# Reading a minibinder's interface with ArdA

The surface of ArdA that this binder covers has two chemical characters: a hydrophobic patch built mostly from helices, and a neighbouring stretch rich in acidic side chains. ArdA is an antirestriction protein, here from Bacteroidaceae, and the sequence used may represent a single domain.

Target sequence: MEAKVLSEAKVYVGTYGKYNNGSLSGAWLDLSDYSDKEEFYEACRELHKDEEDAEYMFQDWENVPEGLIGESWISENFFTLRDAVEDLDDTEQEAFFVWCNYKSHD

Starting binder, 75 residues: QPLSRADLLRQRMAQAHQRGQNNPEDLLPIILENQDLEPPPGGETAAERRERKKKERKKRRKKKRKKKKKKKKKQ

Backbone model:
């Protein structure tokens, strides 16, 4: 697996309701398609429009650095950070991902 | 020799780790500050680039919606 950029970040969006009923119905959404969290959650609502008051469950994700996403949340700053990182050149972006993958065992 | 932009960014990010910052969100001020040091020659401003990217995202979403409608029309 080659190094990834935030422009390739994606999330598999299901719901807790469907999951609790034994369904993994959902879809991968490309985070590069959304300018902010509001646009992303509107896409989640459209994806699960069959379900009233859906509680979205982020069941898998790719190319999202640790600390920016969880099973039921995405960082308020993800989209701002994504835009800032995308403005960097390739070498700077690589440095960012290397930093995010660094693990200290103080 | 002066440090490259990328080397300056690495240095500033390493300093963030030294301060105990481990979340990628902690890098946001550092990355934004690095962008303001030297705008591209003859290029767009940061604001213009963000607006262009916003328009590109809307276009991609519209294209994907058209693909979904075309797929639904197939029996």
């Amino acid at each position: 697996m080659e190094a990834k950029v935030l422009s390739e970040a994606k999330v598999y969006v299901g719901t807790y309701g469907k999951y609790n009923n034994g369904s993994l119905s959902g879809a991968w959404l490309d985070l590069s398609d959304y300018s902010d969290k509001e646009e992303f959650y509107e896409a989640c609502r459209e994806l699960h429009k069959d379900e009233e008051d859906a509680e979205y469950m982020f069941q898998d994700w790719e190319n999202v650095p640790e600390g920016l996403i969880g099973e039921s949340w995405i960082s308020e700053n993800f989209f701002t950070l994504r835009d800032a990182v995308e403005d960097l050149d390739d070498t700077e972006q690589e440095a960012f991902f290397v930093w995010c993958n660094y693990k200290s065992h103080d | 020799q002066p440090l490259s932009r990328a080397d300056l960014l690495r240095q500033r990010m390493a300093q963030a780790h030294q301060r105990g910052q481990n979340n990628p969100e902690d890098l946001l001020p550092i990355i934004l500050e690095n962008q303001d040091l030297e705008p591209p020659p003859g290029g767009e401003t940061a604001a213009e680039r963000r607006e262009r990217k916003k328009k590109e995202r809307k276009k991609r979403r519209k294209k994907k919606r058209k693909k979904k409608k075309k797929k639904k029309k197939k029996q």

The binder's helices 1 and 2 lie over the patch, which includes the target's Leu81, Leu88, Phe96 and Trp99. Helix 3 presents lysines and arginines to the target's Asp33, Glu39, Asp83, Glu86 and Asp87.

All structures and shifts in binding described here come from computation, not experiment. Each design changes the current lead, the best binder so far, and is compared with it.

## Contacts along the three helices

We begin by changing histidine 17 to tryptophan and arginine 57 to lysine. This design is predicted to bind more tightly and becomes the current lead, carrying both changes forward. In helix 1, Trp17 gives up histidine's hydrogen bond to the target's Trp99, but its larger ring lies against Trp99, Tyr102 and now Lys103. In helix 3, Lys57 leaves the vicinity of the target's like-charged Arg82 and forms a salt bridge with Asp87 instead of Asp83 and Glu86. Either change could be responsible.

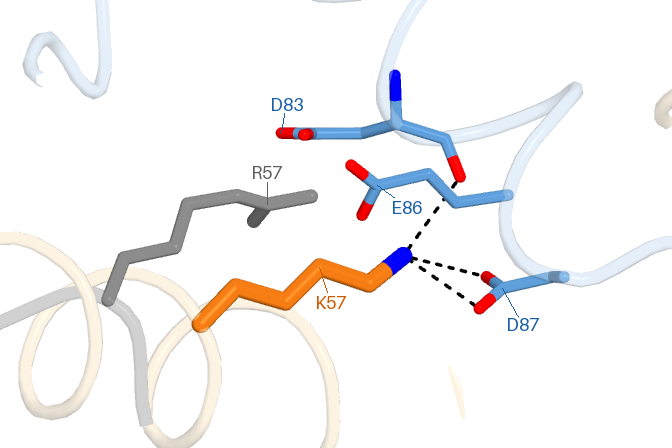
Arginine 57 to lysine near the target's Asp83, Glu86 and Asp87, with the old binder laid onto the new pose (old side chain gray, new orange, target residues blue). These views use one predicted model apiece and draw its polar contacts as dashes; a bond that most other predictions lack is treated as absent in the text.

Changing leucine 9 to tryptophan makes a much poorer predicted binder. Leu9 rests against the target's Glu92, and tryptophan adds contact with Leu88 and a hydrogen bond to the Glu92 backbone. However, the binder's Ala6 and Arg10 lose their packing, which suggests that the bulky ring displaces this part of helix 1.

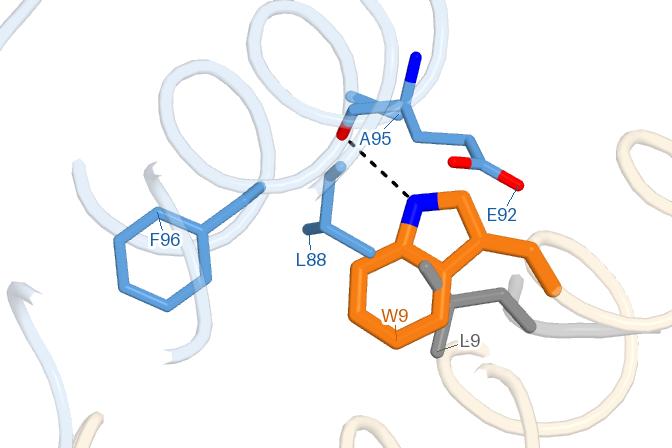
Leucine 9 to tryptophan, with the target's Leu88, Glu92, Ala95 and Phe96.

With glutamine 35 to glutamate and arginine 65 to methionine, the modelled interface deteriorates sharply, and no reliable binding arrangement emerges. In the current lead, Gln35 hydrogen-bonds to the backbone of the target's Ala84, while Arg65 forms a salt bridge with Glu39. Adding a negative charge and removing a positive one both seem ill suited to an acidic surface.

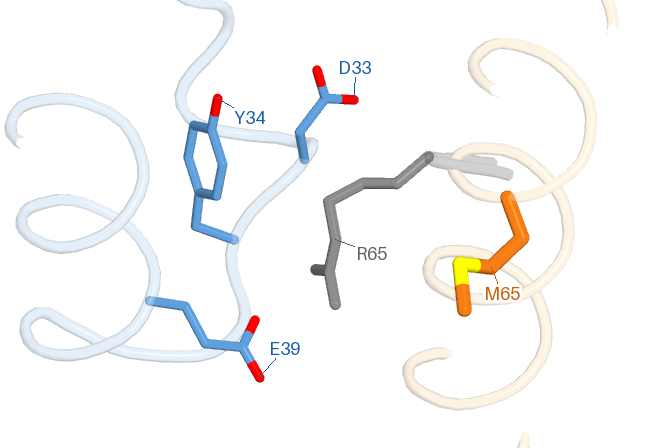
Arginine 65 to methionine, laid onto the earlier pose beside the target's Asp33, Tyr34 and Glu39.

Next come proline 24 to alanine and arginine 61 to phenylalanine, and predicted affinity decreases greatly. Pro24, at the start of helix 2, nestles among the target's Leu68, Phe96, Trp99, Cys100 and Lys103, whereas alanine reaches only Pro65. Phe61 still lies along the target's Asp33 to Ser35 but cannot reproduce arginine's salt bridges to Asp83 and Glu86. Both losses may contribute.

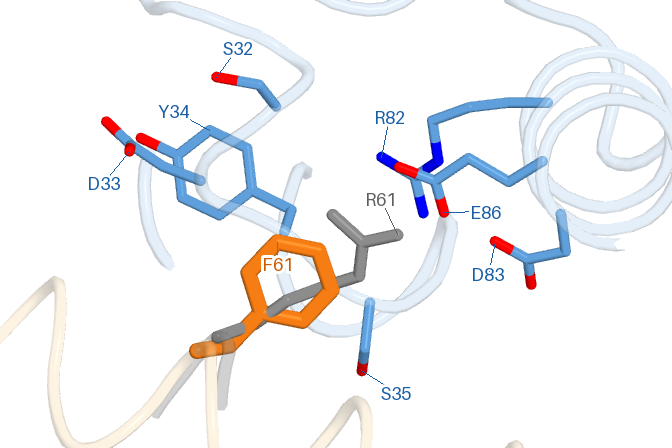
Arginine 61 to phenylalanine, with target residues including Asp33, Tyr34, Asp83 and Glu86.

For asparagine 34 to aspartate, the predicted effect is strongly negative. The shape hardly differs, but an amide in helix 2 that hydrogen-bonds to the target's Glu92 becomes a carboxylate beside another carboxylate. Repulsion in place of a hydrogen bond is the likely cause.

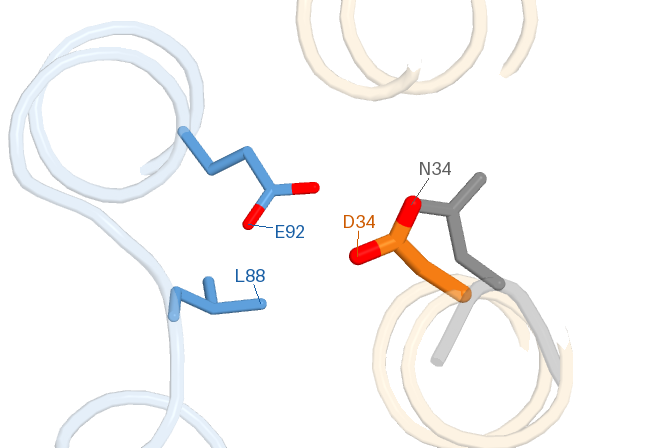
Asparagine 34 to aspartate, near the target's Leu88 and Glu92.

## The patch around the target's Phe96 and Trp99

A design with methionine 13 to isoleucine and asparagine 22 to tyrosine is predicted to bind more weakly. Flexible Met13 spans the target's Ala95, Phe96 and Trp99, but the shorter, branched isoleucine keeps only Trp99. In the binder's loop, Tyr22 merely grazes the target, and the backbone hydrogen bond from this position to Lys103 disappears. Each position gives something up, so the cause remains open.

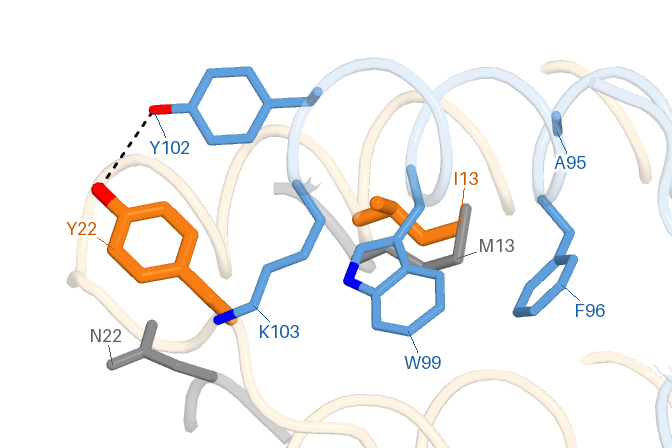
Methionine 13 to isoleucine and asparagine 22 to tyrosine, with the target's Ala95, Phe96, Trp99 and Lys103.

When we change proline 24 to leucine, predicted affinity decreases. Leucine keeps the target's Phe96 and Trp99 and picks up Pro65, but loses Leu68, Cys100 and Lys103. Hydrophobic character alone appears insufficient here, and the shape of the side chain probably matters.

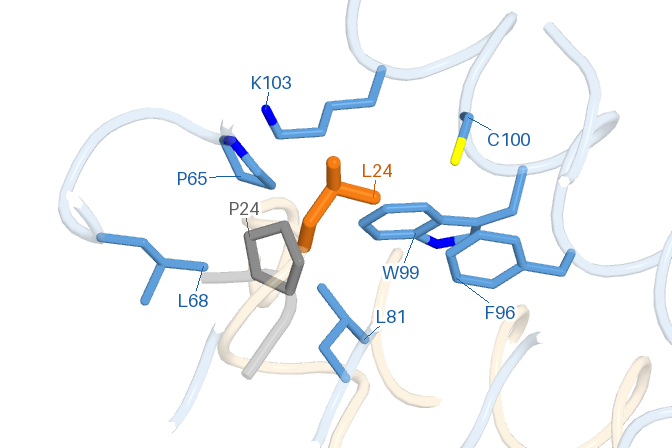
Proline 24 to leucine, among target residues including Pro65, Phe96, Trp99 and Cys100.

Combining isoleucine 31 to alanine with asparagine 34 to leucine gives a far poorer predicted binder, with no dependable placement on the target. Alanine removes most of a side chain that sits against the target's Ala84, Leu88 and Phe96. Leucine cannot supply Asn34's hydrogen bond to Glu92. Helix 2 thus plausibly loses both a hydrophobic and a polar anchor.

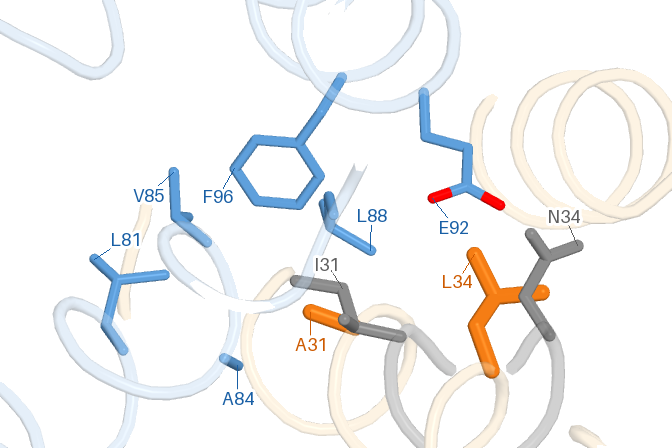
Isoleucine 31 to alanine and asparagine 34 to leucine, with the target's Ala84, Leu88, Glu92 and Phe96.

After glutamate 25 to glutamine and leucine 27 to phenylalanine, the modelled interface deteriorates. Gln25 touches the target's Leu68, giving up glutamate's hydrogen bond to Ser75 and contact with Asn77. Phe27 retains Phe96 and Trp99 and adds Cys100, but the binder's Met13 and Trp17 lose some packing. The larger ring may crowd helix 1, although the changes are not tested separately.

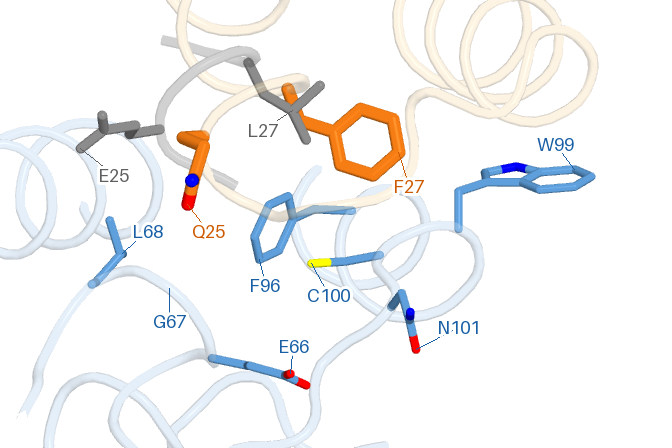
Glutamate 25 to glutamine and leucine 27 to phenylalanine, near the target's Leu68, Phe96, Trp99 and Cys100.

In the binder's loop, glutamine 21 to phenylalanine together with asparagine 23 to tyrosine has a negative predicted effect. Position 21 only brushes the target's Trp99 with either side chain. Tyr23 trades asparagine's hydrogen bond to the Gly67 backbone for contact with Lys103. These rings apparently find too little surface to cover.

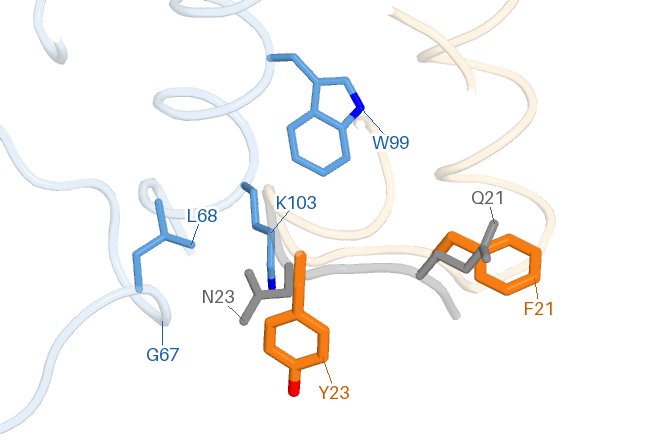
Glutamine 21 to phenylalanine and asparagine 23 to tyrosine, with the target's Gly67, Trp99 and Lys103.

Changing isoleucine 31 to valine is predicted to make binding much weaker, and the binder's position becomes uncertain. Valine is just one carbon smaller than the side chain that meets the target's Ala84, Leu88 and Phe96. This suggests a close fit, and that alanine here could by itself account for the earlier paired result.

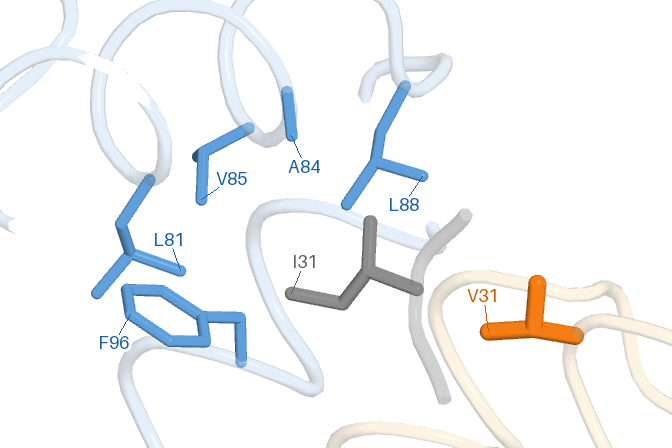
Isoleucine 31 to valine, laid onto the earlier pose beside the target's Ala84, Leu88 and Phe96.

## Helix 2 and the edges of the patch

With glutamine 35 to leucine and lysine 74 to asparagine, the modelled interface improves, and the current lead now takes on both changes. Leu35 exchanges a hydrogen bond to the target's Ala84 backbone for packing against Ala84, Asp87 and Leu88, extending the hydrophobic face of helix 2. Position 74 has no stable contact with the target before or after, so Leu35 is the likelier contributor, though it is not tested alone.

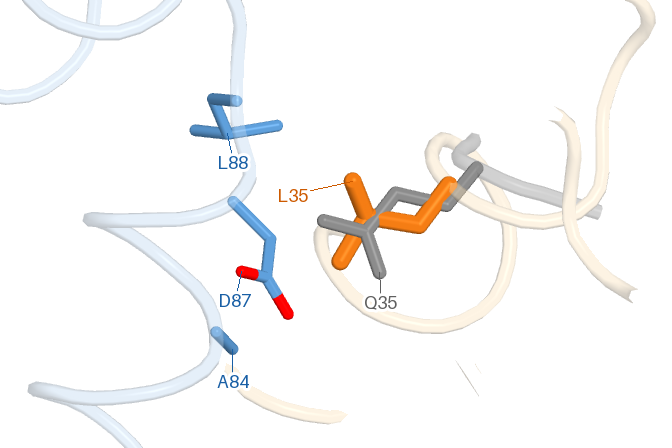
Glutamine 35 to leucine, with the target's Ala84, Asp87 and Leu88.

The design with tryptophan 17 to leucine and leucine 35 to glutamate is predicted to bind far more weakly. Leu17 retains the target's Tyr102 but no longer reaches Trp99 or Lys103. Glu35 loses leucine's packing and puts a negative charge near Asp87. Both designs containing Glu35 fare badly, consistent with repulsion, but each includes another change.

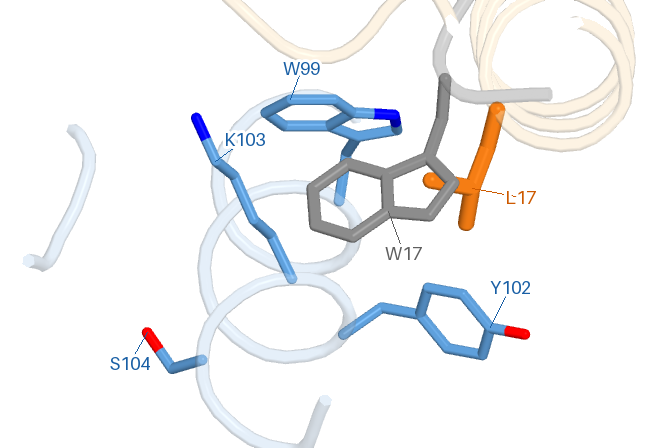
Tryptophan 17 to leucine, near the target's Trp99, Tyr102 and Lys103.

For alanine 6 to glutamate with leucine 28 to proline, predicted affinity decreases steeply, leaving no trustworthy model of the complex. Leu28 lies against the target's Asn77, Thr80 and Leu81. Proline has less reach and lacks a backbone NH, so it probably distorts helix 2. Ala6 makes only marginal contact, but glutamate there could also be repelled by the target's Glu92.

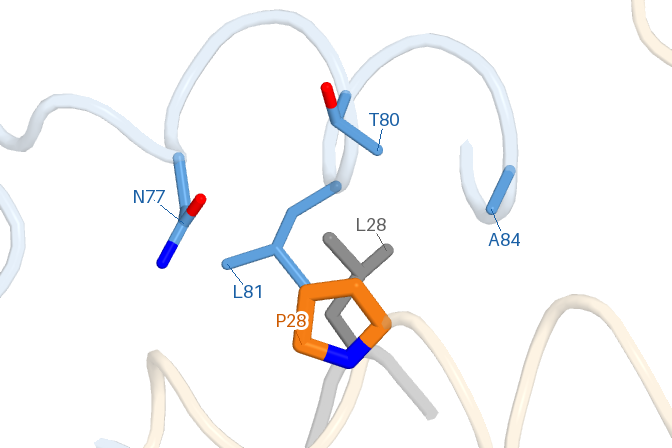
Leucine 28 to proline, with the target's Asn77, Thr80, Leu81 and Ala84.

Changing glutamate 25 to leucine leaves predicted affinity about the same, and the current lead keeps glutamate. Hydrogen bonds to the target's Ser75 and Asn77 give way to packing on Leu68 and Asn77. The exchange seems roughly even, which hints that Phe27 matters more than Gln25 in the earlier pair.

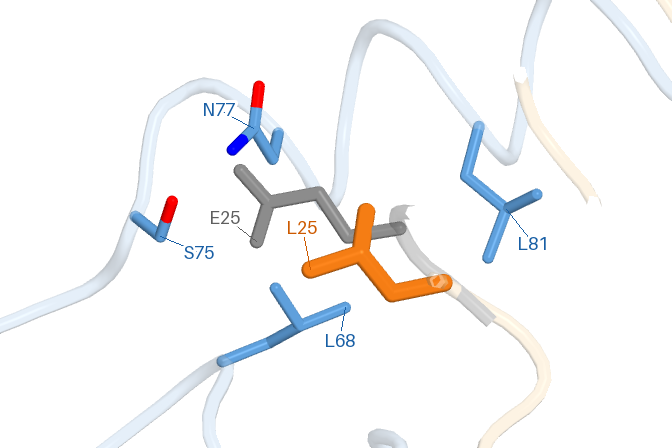
Glutamate 25 to leucine, beside the target's Leu68, Ser75 and Asn77.

## Packing beside the target's aromatic residues

Changing proline 24 to phenylalanine gives a better predicted binder, which becomes the current lead. The ring keeps the target's Phe96, Trp99 and Cys100, loses Leu68, and adds Pro65, Leu81 and Lys103. A broad aromatic side chain seems to fill this site in a way that alanine and leucine do not. The binder's Met13 and Asn23 lose their hydrogen bonds, as they do in several poorer designs, so those bonds appear dispensable.

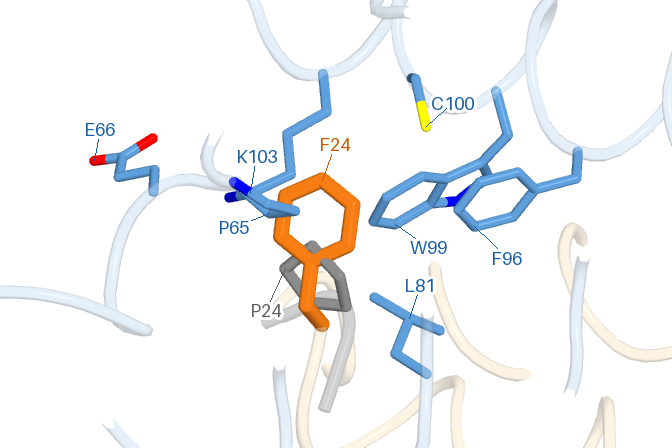
Proline 24 to phenylalanine, among target residues including Pro65, Leu81, Phe96, Trp99 and Cys100.

With methionine 13 to leucine and alanine 14 to aspartate, the predicted effect is strongly negative. Like isoleucine, Leu13 keeps the target's Trp99 but loses Ala95 and Phe96. Asp14 gains a hydrogen bond to Trp99 where alanine has no steady contact, while the binder's Trp17 loses Tyr102. Methionine's reach may be important, though the new charge beside the patch could also be costly.

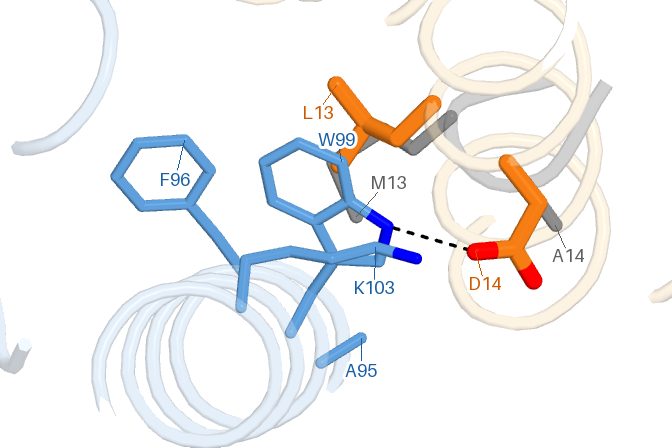
Methionine 13 to leucine and alanine 14 to aspartate, with the target's Ala95, Phe96, Trp99 and Lys103.

## What the target's surface asks of a binder

The best design overall carries Trp17, Phe24, Leu35, Lys57 and Asn74. It is a far better predicted binder than the starting design, and its interface is modelled with confidence.

Final binder: QPLSRADLLRQRMAQAWQRGQNNFEDLLPIILENLDLEPPPGGETAAERRERKKKEKKKRRKKKRKKKKKKKKNQ

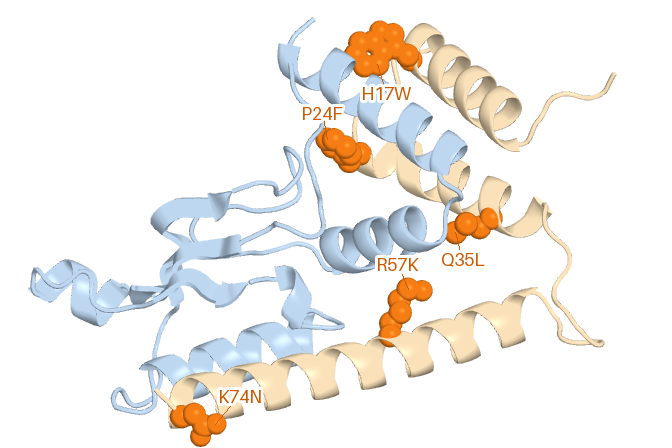
The whole final complex, with the target pale blue, the binder pale orange and side chains that differ from the start as orange spheres.

The predictions favor closely fitted hydrophobic side chains over the target's Leu81, Leu88, Phe96 and Trp99. The clearest evidence, from single changes, supports an aromatic ring at binder position 24, isoleucine at 31 and leucine rather than tryptophan at 9. Paired changes suggest keeping a large aromatic at 17, a long, flexible methionine at 13 and leucines at 27, 28 and 35. Position 25 accepts either glutamate or leucine.

Around the patch, the predictions favor a neutral hydrogen-bond donor at binder position 34, facing the target's Glu92. With less direct support, they also favor positive side chains at 57, 61 and 65, facing Asp87, Asp83, Glu86 and Glu39. They argue against acidic residues at binder positions 34 and probably 35, proline within helix 2, any trimming of Ile31, and extra bulk that costs neighbouring residues their packing.